How does a small protein get a grip on a surface made largely of loops? This site, on the starch-binding CBM20 domain of cyclomaltodextrin glucanotransferase from Bacillus sp., mixes prolines and aromatic rings with polar amides. A binder has to cover the greasy parts while making up for the hydrogen bonds to water that the polar parts lose.

The target sequence: VLSGNQVSVRFGVNNATTSPGTNLYIVGNVNELGNWDADKAIGPMFNQVMYQYPTWYYDISVPAGKNLEYKYIKKDQNGNVVWQSGNNRTYTSPTTGTDTVMINW

The starting design, a 71-residue minibinder: LDEPYATVEVEGKEFEVYVSPLWKNILQVWIKRGGEFFPPQNVFIPRPKDELSREEVLDVAREAVREALRQ

Computed backbone of the complex, before any changes:
Amino acid sequence: VLSGNQVSVRFGVNNATTSPGTNLYIVGNVNELGNWDADKAIGPMFNQVMYQYPTWYYDISVPAGKNLEYKYIKKDQNGNVVWQSGNNRTYTSPTTGTDTVMINW
Amino acid sequence: LDEPYATVEVEGKEFEVYVSPLWKNILQVWIKRGGEFFPPQNVFIPRPKDELSREEVLDVAREAVREALRQ
């Protein structure tokens, strides 16, 4: 059950080069981030307007004041997935307002 | 995508273009000339790509090339 306040967070990832048909998605440990299921990852992310390729971004409503874990993934048109290496990224969402969280691929 | 969608001519030059839907009303166009890719262009489309004719997609691709050349 989703409960409580939600806040809008702009998630962004720099230096995420791809090839035609391969896009960036975000996935993480809450329903709004697809509960770690790559098939439910959020995207394709945007790479023009506010930031330009090879930076990708997406504004997502997530639970307020929540410790989130997430990773970026690259998905091609055949469903092949490349996960960002290393440990899960962690982030505590604000209790109110908005925020922007930028990391490197 | 290993194969370009088409080769288009803009301003007397030929470009290989690759297209991929980004969102229902956004088409991402990758542009290649001389073995090098330009930064991809995101172009608004009035209907999802699956509902566009090949000629409509080619028009979008040529506009993406023109925009890339202005940058």
């Amino acid at each position: 059950v989703l409960s409580g306040n939600q806040v809008s967070v702009r998630f962004g990832v720099n230096n995420a080069t791809t090839s035609p048909g391969t896009n960036l998605y975000i996935v993480g440990n809450v329903n709004e981030l697809g509960n770690w299921d790559a098939d439910k990852a959020i995207g394709p992310m945007f790479n023009q307007v506010m930031y330009q390729y090879p930076t990708w971004y997406y504004d997502i409503s997530v639970p307020a004041g929540k410790n989130l874990e997430y990773k970026y993934i690259k998905k091609d048109q055949n469903g092949n997935v490349v996960w960002q290496s290393g440990n899960n990224r962690t982030y505590t969402s604000p209790t109110t307002g908005t925020d922007t969280v930028m990391i490197n691929w | 995508l290993d194969e370009p969608y088409a080769t288009v001519e803009v301003e007397g030059k030929e470009f290989e273009v690759y297209v991929s839907p980004l969102w229902k009303n956004i088409l991402q166009v990758w542009i290649k000339r001389g073995g090098e890719f330009f930064p991809p262009q995101n172009v608004f489309i009035p209907r999802p790509k699956d509902e566009l004719s090949r000629e409509e997609v080619l028009d979008v691709a040529r506009e993406a090339v023109r925009e890339a050349l202005r940058q």

All structures and outcomes here are computed rather than measured, so they may be mistaken.

At the start, the binder's Leu1, Tyr18, Trp30 and Phe37 gather around target Pro20, and its Trp30 and Pro40 meet target Tyr53. Binder Leu22 and Trp23 cover the target's Pro44, Phe46 and Tyr58, while binder Asn42 hydrogen-bonds to target Asn47. Each step mutates the best binder so far, called the reference, and is judged against it.

## Step 1: Two neighboring strands

True or false: Ser20→Phe with Gln28→His weakens predicted binding. Probably true. Binder Ser20, on strand 2, only grazes the target's Gly21, Asn23 and Gln77, and Gln28, on strand 3, brushes target Asn23 and Asn47. The double mutant cannot be placed reliably, so neither mutation can be singled out. The starting design remains the reference.

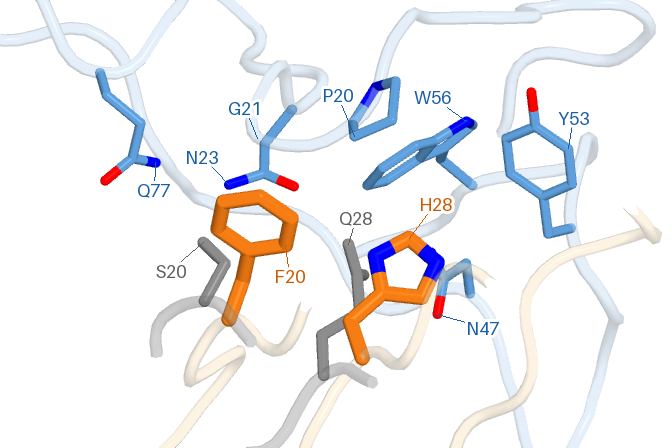
Ser20→Phe and Gln28→His near target Gly21, Asn23, Asn47 and Gln77, with old side chains gray, new ones orange and target residues blue. Throughout, dashed lines are the polar contacts of just the one model drawn; the description keeps to bonds found in a majority of the models.

## Step 2: Phenylalanine alone

Would I regret ordering Ser20→Phe by itself? No, predicted binding improves greatly. The ring rests against target Pro20, Gly21 and Gln77, plausibly covering surface that serine hardly reaches. Elsewhere, binder Gln28 gains a hydrogen bond to target Asn23, while binder Tyr18 leaves target Pro20. This becomes the reference, and the comparison points to His28 as the liability in step 1.

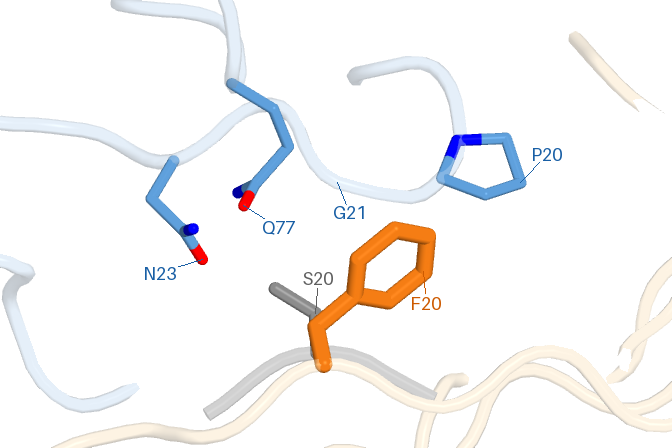
Ser20→Phe beside target Pro20, Gly21, Asn23 and Gln77.

## Step 3: Strand 4 and a loop

What affinity change is expected from Asn42→Trp with Glu51→Ser? None to speak of. On strand 4, binder Asn42 hydrogen-bonds to target Asn47 and Gln48. Tryptophan keeps the Asn47 bond and leans on target Phe46, Asn47 and Gln48, while the backbone of binder Pro40 picks up a bond to Gln48. Gains and losses may cancel. Binder loop position 51 makes no lasting contact either way, and neither mutation is kept.

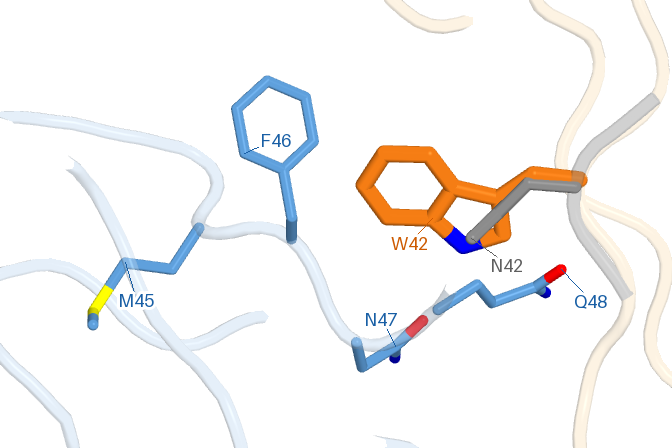
Asn42→Trp beside target Met45, Phe46, Asn47 and Gln48.

## Step 4: Tryptophan for proline

True or false: Pro40→Trp makes a weaker binder in the model. True, much weaker. This binder loop proline sits against target Tyr53, and its replacement leaves no dependable bound arrangement. The indole may be too large, or the loop may need proline's rigid backbone. Pro40 stays.

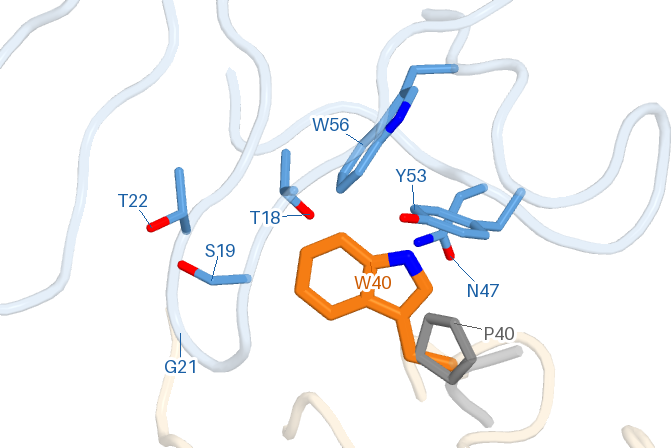
Pro40→Trp near target Ser19, Asn47, Tyr53 and Trp56.

## Step 5: A smaller ring on strand 3

Is Trp30→His an order I'd regret? Probably, as predicted binding gets far worse. Binder Trp30 spans target Ser19, Pro20 and Tyr53, whereas the variant's position on the target is uncertain. Histidine's smaller, more polar ring presumably cannot bridge those two loops, and the reference keeps its tryptophan.

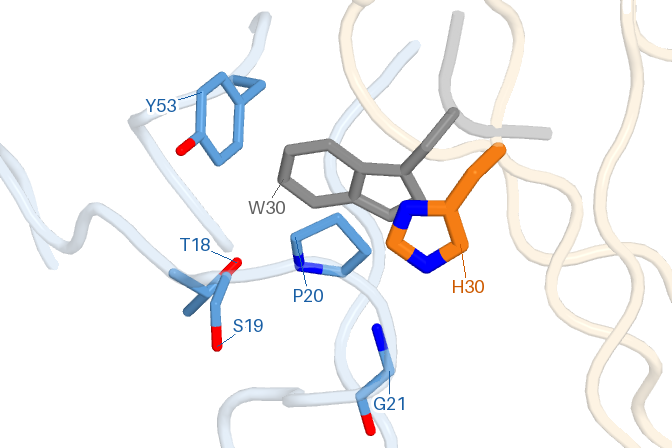
Trp30→His beside target Ser19, Pro20 and Tyr53.

## Step 6: Proline in a loop

How is affinity expected to change with Phe37→Pro? It falls sharply. Phe37 reaches from a binder loop to target Pro20, and without it the model finds no convincing fit. Proline both removes the aromatic face and constrains the backbone, so either could be responsible. The mutation is dropped.

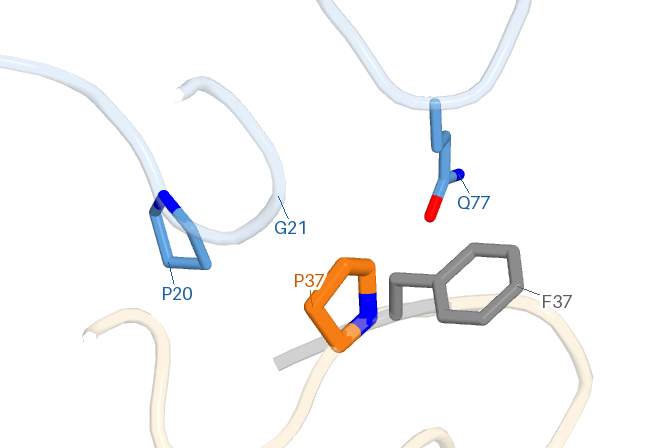
Phe37→Pro near target Pro20, Gly21 and Gln77, with the old binder laid onto the new pose.

## Step 7: Histidine on strand 4

True or false: Asn42→His lowers predicted affinity. True, and by a lot. Yet histidine retains asparagine's hydrogen bonds to target Asn47 and Gln48, including the one from the binder's backbone, and adds packing against Gln48. The contacts do not explain this loss. The reference is unchanged.

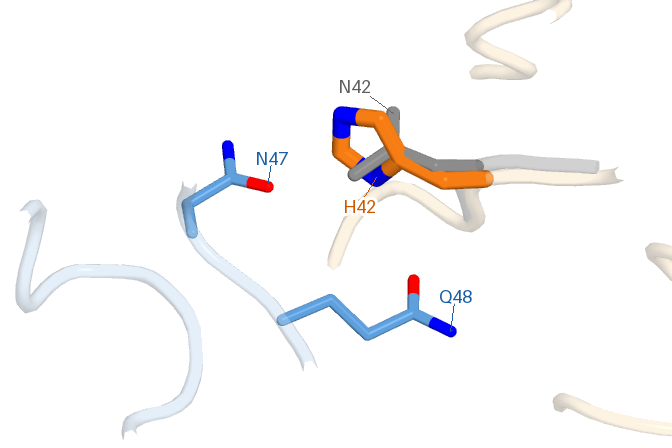
Asn42→His beside target Asn47 and Gln48.

## Step 8: A charge on strand 2

Would I be sorry to have ordered Phe20→Glu? Probably, since modelled binding is much poorer. The binder gives up the ring that covers target Pro20, Gly21 and Gln77, and no trustworthy complex emerges. A carboxylate is costly to pull out of water, and these uncharged residues likely offer little in return. Phe20 stays.

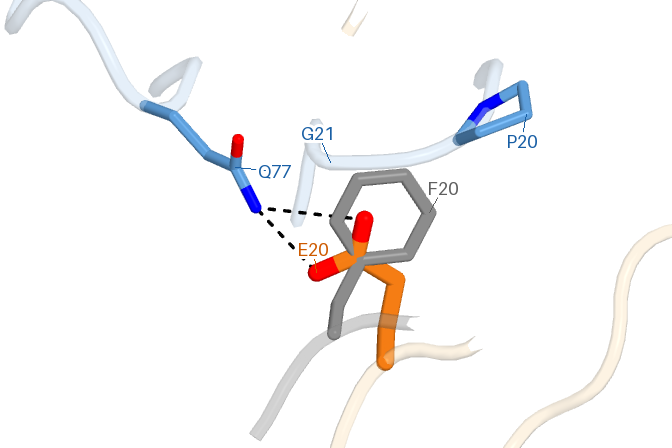
Phe20→Glu beside target Pro20, Gly21 and Gln77.

## Step 9: Valine in a loop

What should Phe37→Val do to affinity? The prediction is a large decrease. The binder loses a ring that lies against target Pro20 and no longer docks convincingly. Valine is still hydrophobic, which suggests that this position also needs reach or a flat face. The reference keeps Phe37.

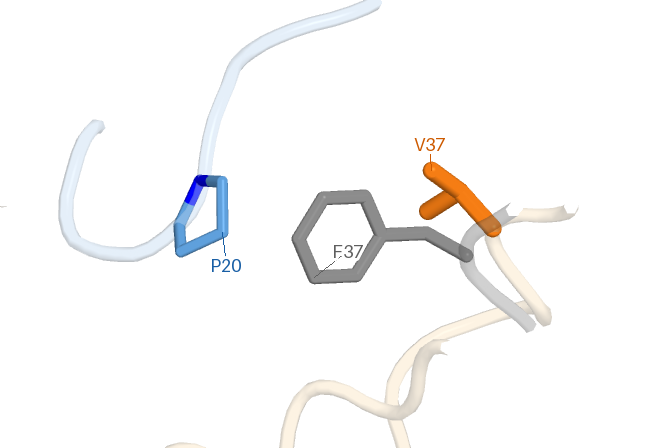
Phe37→Val beside target Pro20.

## Step 10: Leucine for an amide

True or false: Gln28→Leu weakens computed binding. True, severely. Binder Gln28 hydrogen-bonds from strand 3 to target Asn23, which leucine's side chain cannot do, and the variant has no well-defined placement. Leaving the target's amide without a partner is a plausible cost. Leucine is not carried forward.

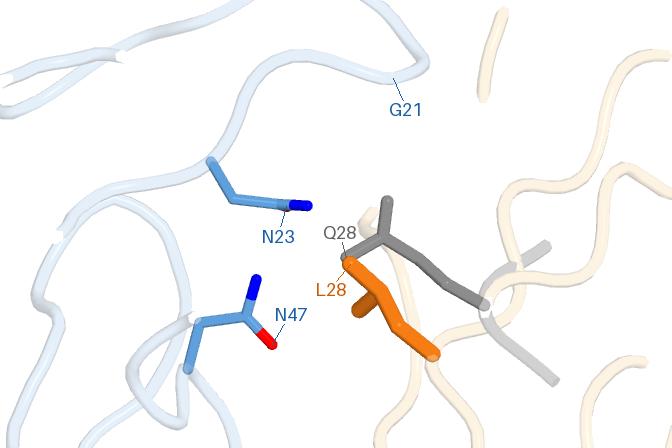
Gln28→Leu near target Gly21, Asn23 and Asn47.

## Step 11: Methionine for proline

Would ordering Pro40→Met be cause for regret? Probably, because predicted binding drops steeply. The proline that meets target Tyr53 is gone, and again the model cannot settle on a complex. Since flexible methionine fails as well as bulky tryptophan, the binder loop seems to depend on proline's compact shape or backbone restraint. Pro40 remains.

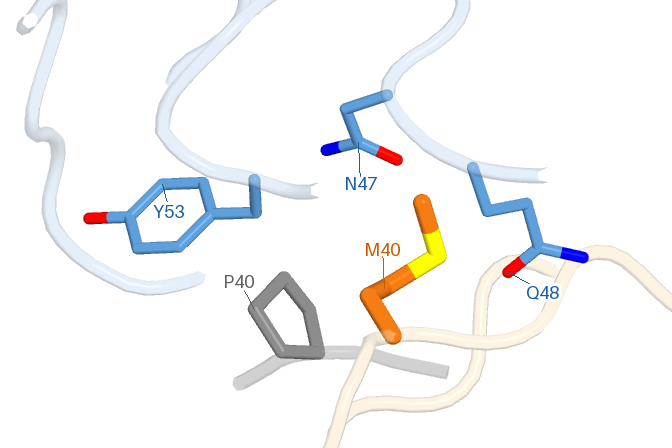
Pro40→Met near target Asn47, Gln48 and Tyr53.

## Step 12: Arginine on strand 2

What is the expected affinity change for Trp23→Arg? A slight increase. In the reference, binder Trp23 lies against target Gly43, Pro44 and Tyr58. Arginine runs along target Pro44 and Phe46, and hydrogen-bonds to Tyr58 and the Pro44 backbone. Its long stem and polar tip appear to do a little more than replace the indole. Arg23 joins Phe20 in the new reference.

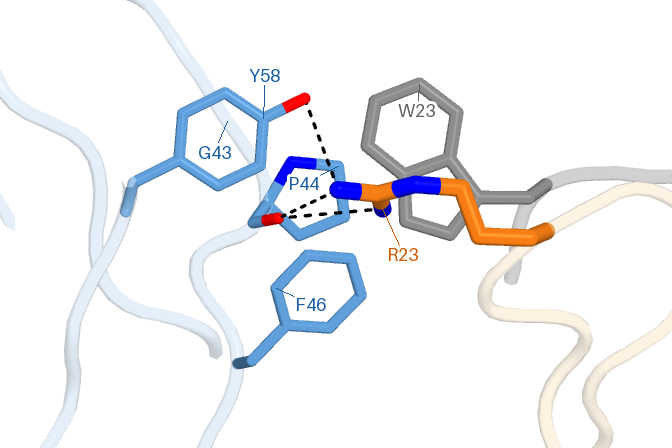
Trp23→Arg beside target Gly43, Pro44, Phe46 and Tyr58.

## Step 13: A larger ring in a loop

True or false: Phe37→Trp makes the binder weaker. False, its predicted binding barely shifts. Either ring rests on target Pro20, and new contacts from binder Leu22 and Ile26 to target Phe46 bring no clear benefit. Alongside the proline and valine results, this suggests a need for an aromatic face, a common partner for proline rings. The reference retains Phe37.

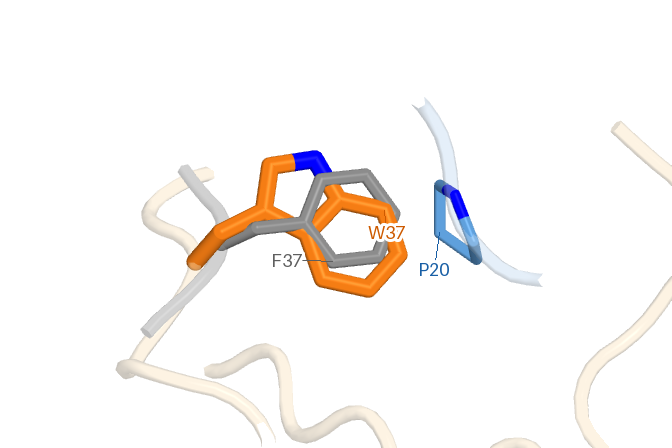
Phe37→Trp beside target Pro20.

## Step 14: Two histidines

Would I regret ordering Gln28→His together with Asn42→His? No, predicted binding improves. Binder His28 preserves glutamine's hydrogen bond to target Asn23, adds one to Asn47 and touches Trp56. Binder His42 keeps asparagine's bonds to target Asn47 and Gln48, also bonds to their backbones, and nestles against both and Phe46. Binder Tyr18 and Leu22 pick up target Pro20 and Phe46, respectively.

Each histidine is unfavorable in an earlier setting, in steps 1 and 7. They may cooperate around target Asn47, which both contact, but the binder now also carries Arg23, so the cause is not isolated. Both enter the reference.

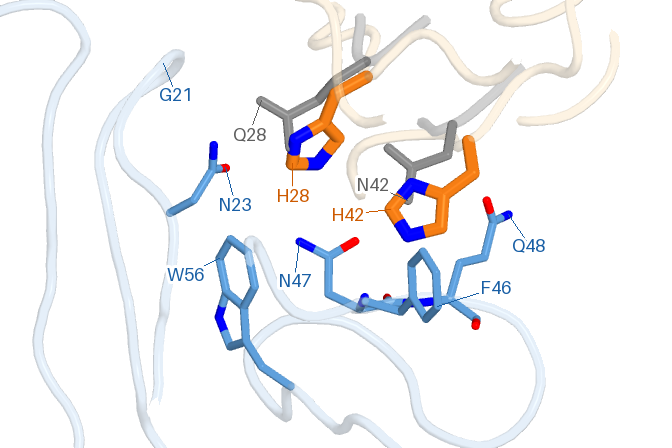
Gln28→His and Asn42→His among target Asn23, Phe46, Asn47, Gln48 and Trp56.

## Step 15: Threonine on strand 2

What change in affinity is predicted for Phe20→Thr? Hardly any. Where phenylalanine covers target Pro20, Gly21 and Gln77, threonine only skims the latter two. However, binder Leu1 gains a backbone-to-backbone hydrogen bond with target Pro20 and a contact with Gln77. That may compensate, or the mutations kept since step 2 may make the ring less important. Phe20 stays.

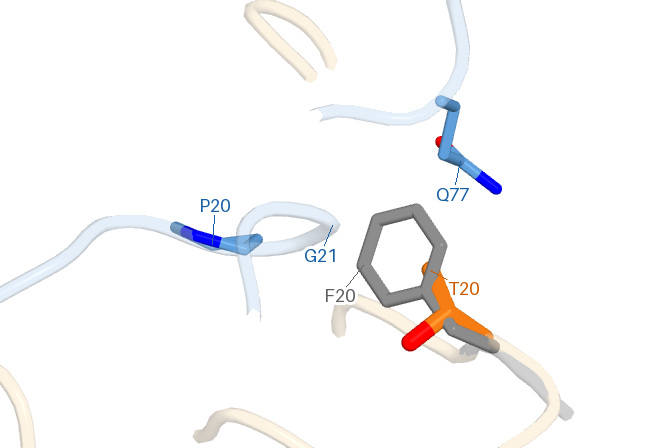
Phe20→Thr beside target Pro20, Gly21 and Gln77.

## Step 16: Strand 4 and the C-terminus

True or false: His42→Tyr with Gln71→His weakens modelled binding. True, by a wide margin. Tyrosine keeps most of histidine's contacts but loses the bond to the backbone of target Gln48. Binder Gln71 just brushes that same residue, and His71 makes no persistent contact.

Binder Tyr18, Leu22 and Arg23 also lose their packing against target Pro20, Phe46 and Tyr58, respectively, although the backbone of binder Pro40 gains a bond to Gln48. The interface may shift as a whole, but neither mutation can be blamed alone. Both are discarded.

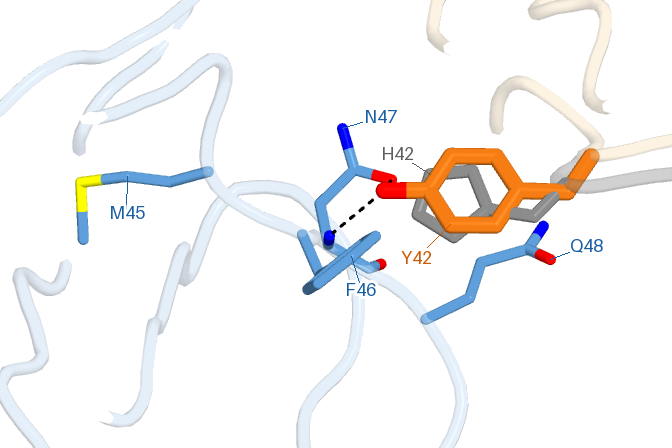
His42→Tyr beside target Met45, Phe46, Asn47 and Gln48.

## What this target wants

The best design is the reference from step 14, carrying Ser20→Phe, Trp23→Arg, Gln28→His and Asn42→His. It is predicted to bind far better than the start, with a confidently modelled interface.

Its sequence: LDEPYATVEVEGKEFEVYVFPLRKNILHVWIKRGGEFFPPQHVFIPRPKDELSREEVLDVAREAVREALRQ

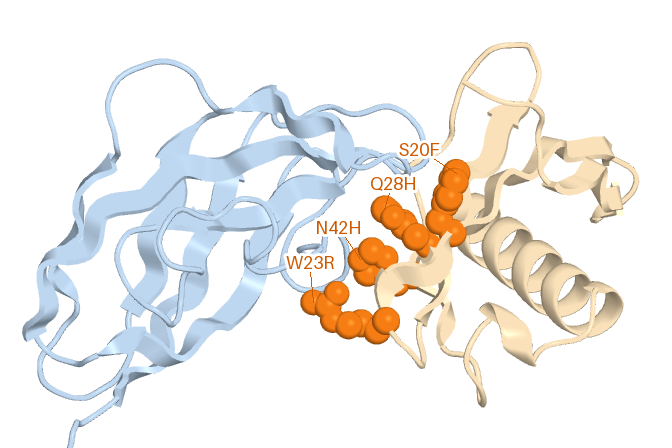
The final complex, with the target pale blue, the binder pale orange and side chains that differ from the start as orange spheres.

The predictions favor aromatic faces around target Pro20: tryptophan at binder position 30, phenylalanine or tryptophan at 37, and phenylalanine at 20, although threonine does about as well there in the final background. They also favor keeping binder Pro40 against target Tyr53.

Elsewhere, they favor side chains that both pack and hydrogen-bond. Binder Arg23 has a slight edge over tryptophan beside target Pro44 and Tyr58. In its presence, binder His28 and His42 together suit the target's Asn23, Asn47 and Gln48.

On the binder, the predictions argue against glutamate at 20, leucine at 28, histidine at 30, valine or proline at 37, tryptophan or methionine at 40, and Tyr42 combined with His71. They also caution against adopting His28 or His42 separately, since the computed benefit appears only in a design that has both.